# Shaping a minibinder for a bacterial conjugal transfer protein

The binder covers a lysine-rich surface of a bacterial conjugal transfer protein, where helices and loops set charged side chains beside exposed hydrophobic ones. All structures and effects on binding described here come from computational prediction, not from experiments.

Target sequence: MKKTVIAAAVLCMAAGANLPAKADEPCNMTLCMWGQVSGADKDGCQSQIKKFFKKQVKKKGSFLPDHTADARKDMLMQECPASMAPAQFINDIIKKFGRLKG

Starting binder, 91 residues: GSIVVKELRAKINGKEYKAELSLDEDGDVWFSIYDENGNIVFMQMLEKYDKDNPEEAKKITVTEDMKEDVRKNALIPEGEPKEVEIEEVEQ

Co-folded model of the target and the binder:
């Protein structure tokens, strides 16, 4: 897998198709998670994927799947505004992964 | 980046998957399973282990609680994960 971030780059051309190391790069987590939905894996995504799953909502130690999905959706929407990627990408990511205890 | 600390092999309902223990940028230890295309089958942070020590992370063994979490949460194409075997890959 070359560091050119092949599949995710098509969806966010200005967000750094070939620039995995930039700070505050928009949509990076969203595009990495979309790669997991679409099957278009890309290099340099492990940290972002882990950050997604690290976002969890618990109450008195109990994992809350619905609240976690909402929190993960909010995190992706703040990171990747609708002007930069279709909101459907975030919805599909949350449908598949949003409720999973990581 | 993330660093792979130990390579594992998982067998779920008779099908083999690549698995690993890894450290993230914060030093947290992760247990992960991937399909043949590199897609996530299972991903869990192991909250009870000390951070920032890859040599201690290499000593982690797969527990029955970890196997049970795979049975509950793994994303496989059909059915529920019922049979889970996990073994270390020799380095």

At the outset, the binder's strands and loops lie against a target helix bearing Lys50, Phe53 and Lys54. Each step mutates the reference, meaning the best design so far, and is compared with it. All mutations are in the binder.

## Step 1

Does changing serine 22 to valine and leucine 75 to valine affect binding at all? Yes, predicted binding is far weaker.

Binder Ser22 hydrogen-bonds to target Lys50, and binder Leu75 rests against target Phe97 and Leu100. Valine lacks serine's hydroxyl and leucine's reach, so either loss could matter. The variant cannot be placed reliably, and the starting design remains the reference.

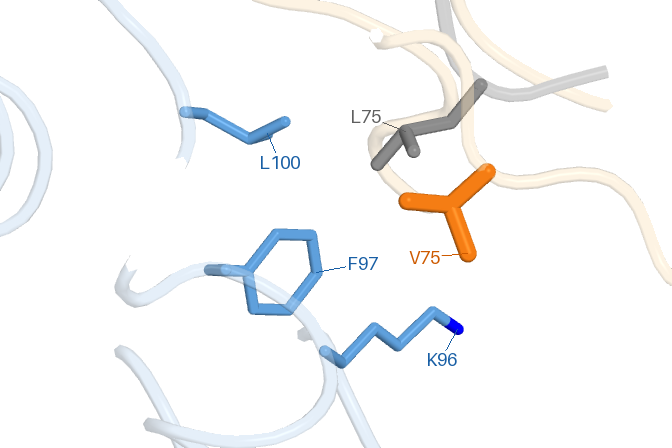
Leucine 75 to valine, with the old side chain gray, the new one orange, and target Lys96, Phe97 and Leu100 blue. Here and below, any dashes link polar atoms that lie close in one sampled model; the text goes by what most predictions agree on, which may be fewer bonds.

## Step 2

Would you expect aspartate 26 to leucine and leucine 75 to isoleucine to loosen the binder's hold? Yes, the modelled hold loosens, and neither is kept.

Leucine cannot form binder Asp26's salt bridge with target Lys54, and isoleucine's earlier branching may fit target Phe97 and Leu100 less well. The new contacts are uncertain.

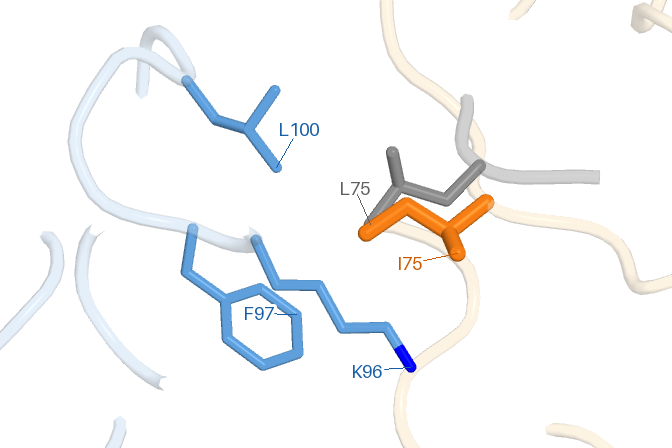
Leucine 75 to isoleucine, beside target Lys96, Phe97 and Leu100.

## Step 3

With isoleucine 3 to glutamate, isoleucine 40 to valine and aspartate 69 to glutamate, is the binder a weaker or stronger partner? Stronger, by prediction, and this becomes the reference.

Binder Val40 keeps the backbone hydrogen bond to target Gln36 and the contact with Phe53, but stops packing against Gln36 and Ile49. Binder Glu69 just grazes target Lys101, while position 3 still makes no lasting contact. Elsewhere, binder Met43 leaves target Ile49, and binder Glu25 gains a salt bridge to target Lys51. Added negative charge may suit these lysines, though no single mutation can be credited.

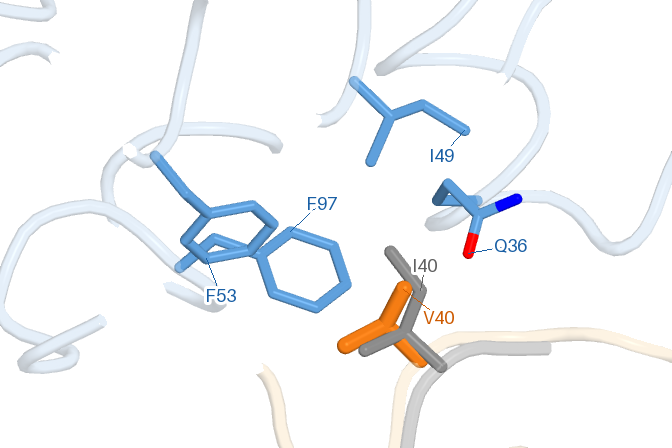
Isoleucine 40 to valine, with target Gln36, Ile49, Phe53 and Phe97.

## Step 4

Do aspartate 28 to tyrosine and glutamine 44 to lysine make any difference? Yes, they weaken computed binding and are dropped.

Binder Tyr28 only brushes target Lys54, where aspartate forms a salt bridge. Binder Lys44 still meets target Gly102 but brings a positive charge near target Lys101. These electrostatic costs probably outweigh binder Met43's added packing against target Ile49 and Lys50.

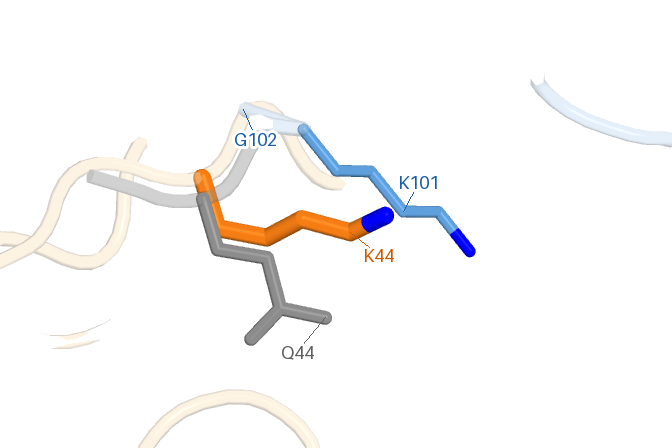
Glutamine 44 to lysine, near target Lys101 and Gly102.

## Step 5

Should tryptophan 30 to lysine and glycine 38 to aspartate loosen the hold? Yes, the predicted hold is much looser, so the reference stands.

Binder Trp30 spreads its rings over target Lys50, Phe53 and Lys54, whereas binder Gly38 hardly reaches target Gln36. No dependable arrangement emerges, plausibly because a broad aromatic surface gives way to a positive charge among lysines.

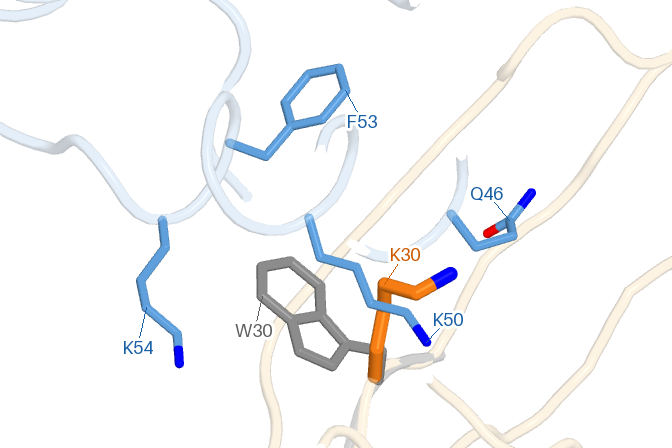
Tryptophan 30 to lysine, overlaid on the earlier design's pose, with target Gln46, Lys50, Phe53 and Lys54.

## Step 6

Do tryptophan 30 to glutamine and tyrosine 34 to aspartate make a weaker or stronger partner? Far weaker, the modelling suggests, and both are discarded.

The binder loses Trp30's rings and the Tyr34 side chain that hydrogen-bonds to target Gln46, and its placement becomes uncertain. Glutamine is neutral, so lost packing is a likelier link with step 5 than repulsion.

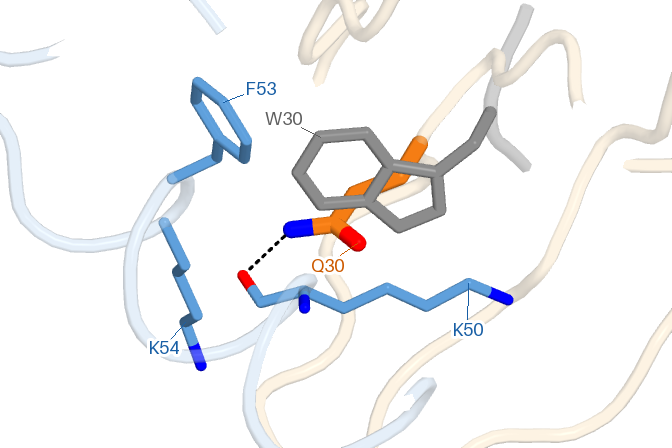
Tryptophan 30 to glutamine, with target Lys50, Phe53 and Lys54.

## Step 7

Does binding respond to serine 2 to glutamine, valine 40 to phenylalanine and leucine 75 to tyrosine? Yes, it is predicted to fall sharply, and none is retained.

In the reference, binder Ser2 hydrogen-bonds to target Lys50, binder Val40 meets target Gln36 and Phe53, and binder Leu75 covers target Phe97 and Leu100. Every replacement is larger, so crowding is possible, but there is no trustworthy complex to confirm it.

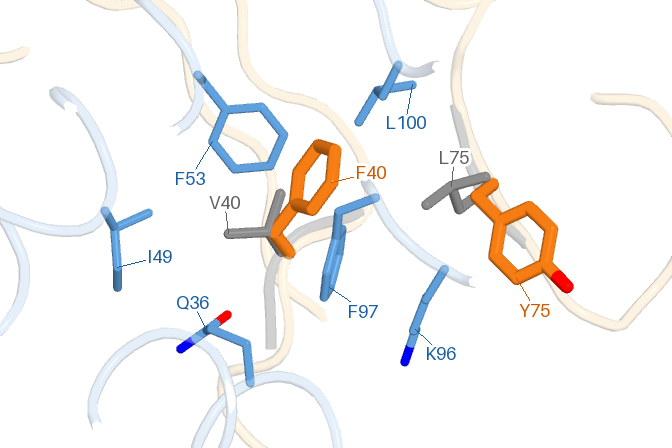
Valine 40 to phenylalanine and leucine 75 to tyrosine, overlaid on the earlier design's pose, with target Gln36, Phe53, Phe97 and Leu100.

## Step 8

Would serine 22 to glutamate and aspartate 24 to glycine slacken the grip? Yes, the computed grip slackens greatly, leaving the reference unchanged.

Binder Ser22 hydrogen-bonds to target Lys50, and binder Asp24 pairs with target Lys54. Glutamate could in principle suit a lysine, but glycine removes a salt bridge and may destabilize the strand. Where this variant sits is unresolved.

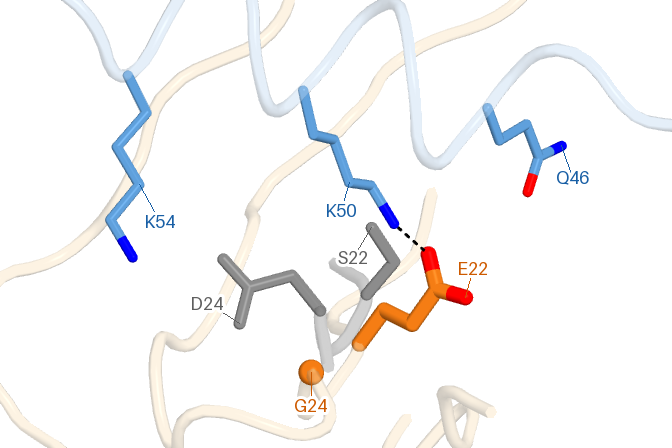
Serine 22 to glutamate and aspartate 24 to glycine, with target Gln46, Lys50 and Lys54.

## Step 9

Is the variant with glutamine 44 to methionine and leucine 75 to proline weaker or stronger? Much weaker in the prediction, and it is set aside.

Binder Gln44 lies against target Gly102, and binder Leu75 against target Phe97 and Leu100. Proline may cover that hydrophobic patch poorly and distort the loop, although the variant yields no reliable contacts to inspect.

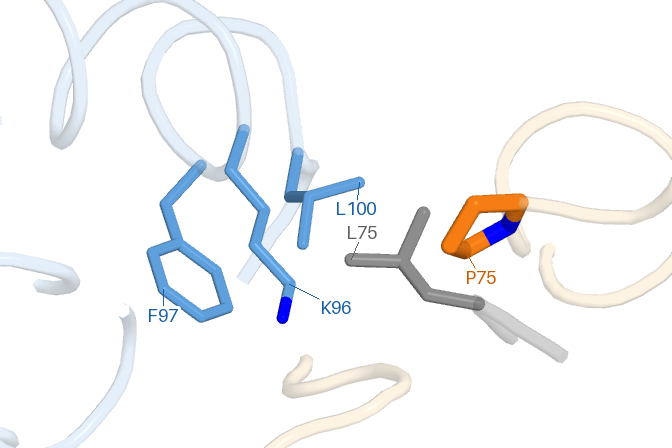
Leucine 75 to proline, beside target Lys96, Phe97 and Leu100.

## Step 10

Do glutamate 20 to phenylalanine and aspartate 24 to asparagine do anything to binding? Yes, modelled binding drops steeply, and neither carries forward.

Binder Glu20 only skims target Gln46, while binder Asp24 forms a salt bridge with target Lys54. Both mutations remove negative charge, which may explain why no convincing fit appears on this positive surface.

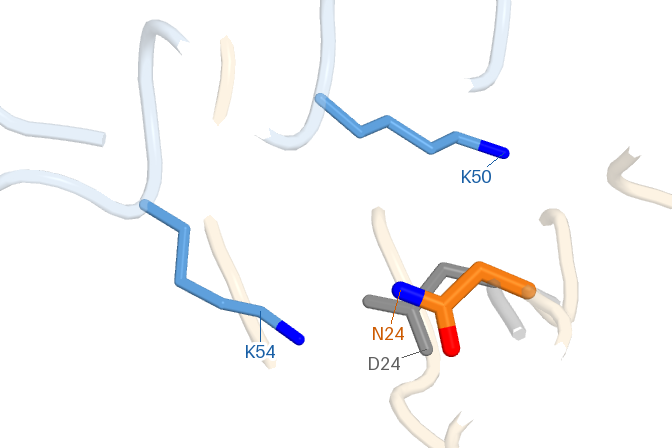
Aspartate 24 to asparagine, overlaid on the earlier design's pose, with target Lys50 and Lys54.

## Step 11

Would you expect glutamine 44 to phenylalanine and glutamate 56 to aspartate to loosen the hold? No, the predicted hold tightens, and both enter the reference.

Binder Phe44 keeps the contact with target Gly102 and adds packing against Lys101, whose long hydrocarbon stem can suit a ring. Binder position 56 has no persistent contact either way. The ring is the more visible explanation, but is not tested alone.

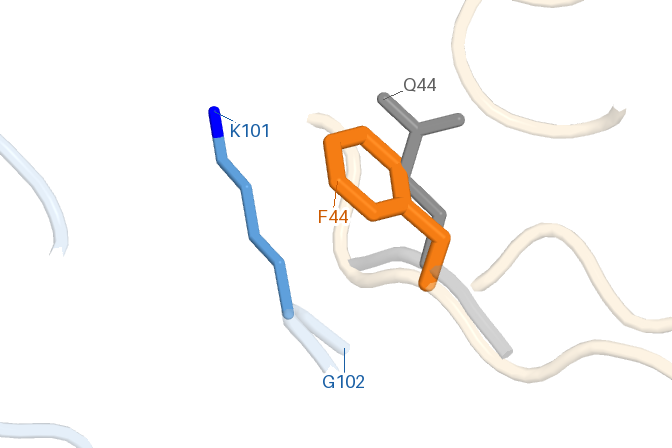
Glutamine 44 to phenylalanine, near target Lys101 and Gly102.

## Step 12

After phenylalanine 31 to leucine and phenylalanine 44 to glutamine, is the binder a weaker or stronger partner? Stronger, as computed, making this the reference.

The restored binder Gln44 preserves the packing against target Lys101 and Gly102 and adds a hydrogen bond to Lys101's backbone. Binder position 31 makes no steady target contact before or after. Since glutamine lacks this bond earlier, Leu31 may help indirectly by adjusting the sheet.

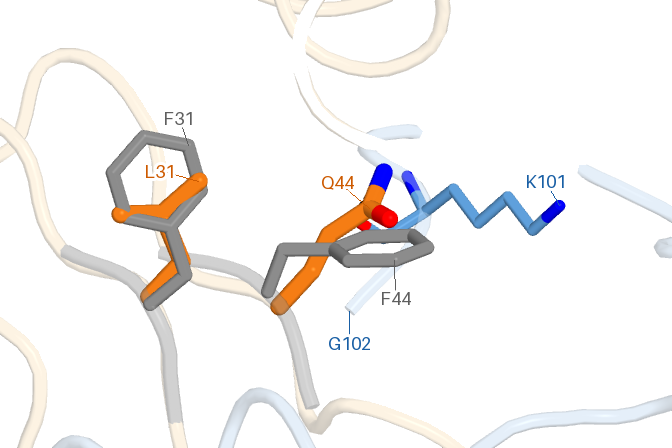
Phenylalanine 44 to glutamine and phenylalanine 31 to leucine, with target Lys101 and Gly102.

## Step 13

Do tryptophan 30 to aspartate and methionine 45 to glutamine matter for binding? Yes, it is expected to be far weaker, so both are rejected.

Binder Trp30 and Met45 both lean on target Lys54, with the tryptophan also covering Lys50 and Phe53. The variant finds no clear docking position, suggesting that even a complementary charge cannot replace this nonpolar packing.

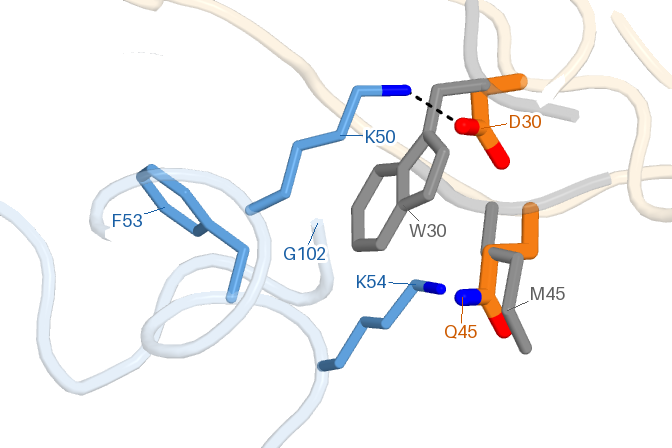
Tryptophan 30 to aspartate and methionine 45 to glutamine, with target Lys50, Phe53, Lys54 and Gly102.

## Step 14

Should asparagine 39 to arginine and aspartate 50 to glycine loosen the grip? No, the modelled grip tightens, and the reference takes both.

Binder Asn39 makes only glancing contact with target Gly35, Gln36 and Gly39. Arginine lies against target Gln36 and Gly39, hydrogen-bonds to that glycine's backbone and forms a salt bridge with target Asp41. Binder position 50 has no stable contact in either form, so arginine's reach and charge are the likelier cause, though not isolated.

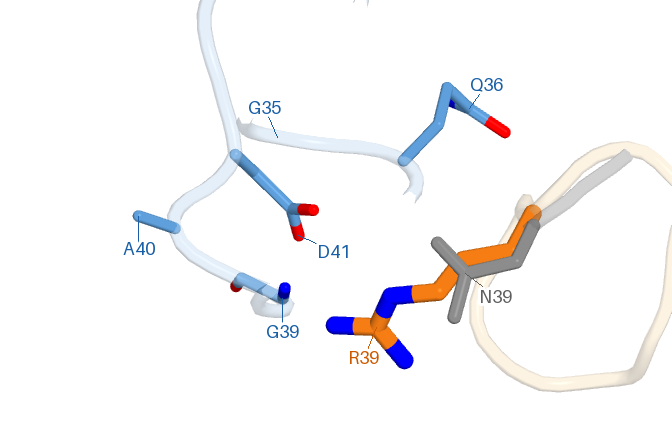
Asparagine 39 to arginine, with target Gln36, Gly39 and Asp41.

## Step 15

Do serine 22 to glutamine and tyrosine 34 to glutamine give a weaker or stronger partner? Far weaker, by prediction, and the reference stays.

Binder Gln22 keeps the hydrogen bond to target Lys50 and adds packing, but binder Gln34 scarcely reaches target Gln46, losing tyrosine's hydrogen bond. Binder Glu25 also loses its salt bridge to target Lys51, and binder Val40 and Gln44 stop packing against target Phe53 and Lys101, respectively. Such scattered losses suggest that the whole binder shifts.

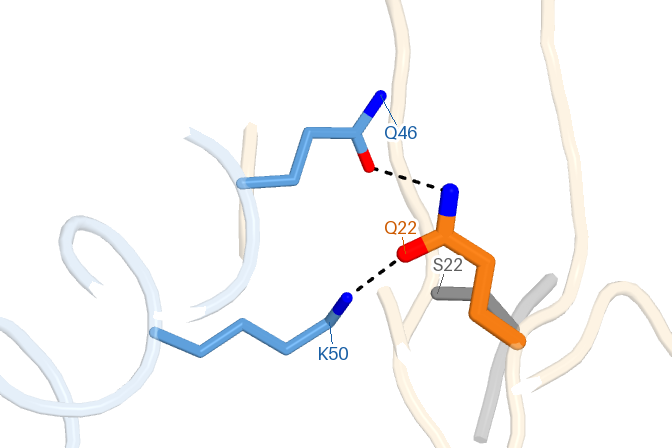
Serine 22 to glutamine, beside target Gln46 and Lys50.

## Step 16

Does binding change with aspartate 24 to asparagine and glutamine 44 to serine? Yes, computed binding weakens greatly, and neither is adopted.

Binder Asn24 loses the salt bridge to target Lys54, while the short binder Ser44 touches target Gly102 but no longer Lys101. Binder Met43 gains contact with target Ile49, yet binder Glu25 loses its bridge to target Lys51, and binder Arg39 loses its packing against target Gln36 and its bond to target Gly39.

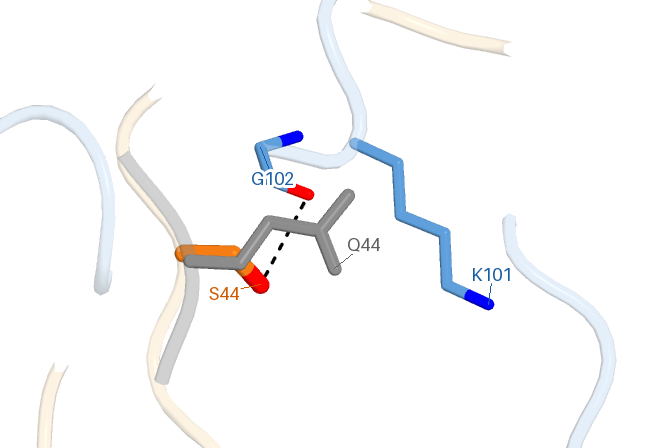
Glutamine 44 to serine, near target Lys101 and Gly102.

## The resulting design

The best design comes from step 14 and is predicted to bind far better than the start. It carries Glu3, Leu31, Arg39, Val40, Gly50, Asp56 and Glu69, with position 44 back at glutamine.

Final sequence: GSEVVKELRAKINGKEYKAELSLDEDGDVWLSIYDENGRVVFMQMLEKYGKDNPEDAKKITVTEDMKEEVRKNALIPEGEPKEVEIEEVEQ

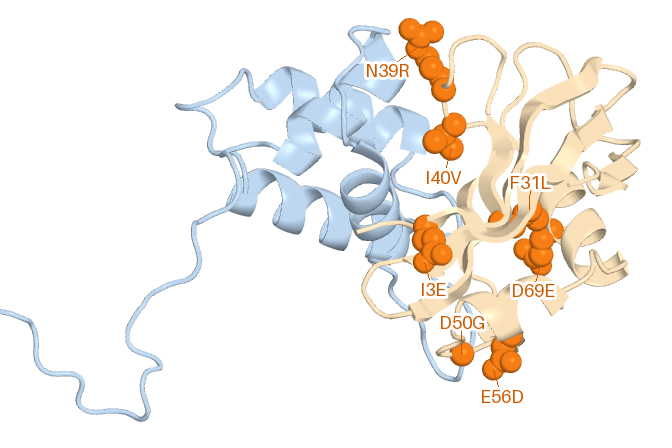
The final complex, with the target pale blue, the binder pale orange and side chains that differ from the start as orange spheres.

## What does this target want from a binder?

The predictions favor nonpolar packing bordered by acids. Binder Trp30, Val40, Met43 and Met45 cover the target helix around Phe53, and binder Leu75 covers target Lys96, Phe97 and Leu100. Binder Asp24, Asp26 and Asp28 converge on target Lys54, while binder Glu25, Glu47 and Glu69 pair with target Lys51, Lys58 and Lys101, respectively.

They also favor polar side chains of suitable length: binder Ser2 and Ser22 for target Lys50, binder Tyr34 for target Gln46, and binder Gln44 for the backbone of target Lys101, though phenylalanine is also accommodated at 44. Positive charge finds a place at binder Arg39, opposite target Asp41.

The predictions disfavor replacing binder Trp30 with polar residues, substituting Leu75, neutralizing the aspartates around target Lys54, or placing lysine beside target Lys101. Because mutations always come in combination here, the evidence is firmest where losses recur, at binder positions 24, 30 and 75.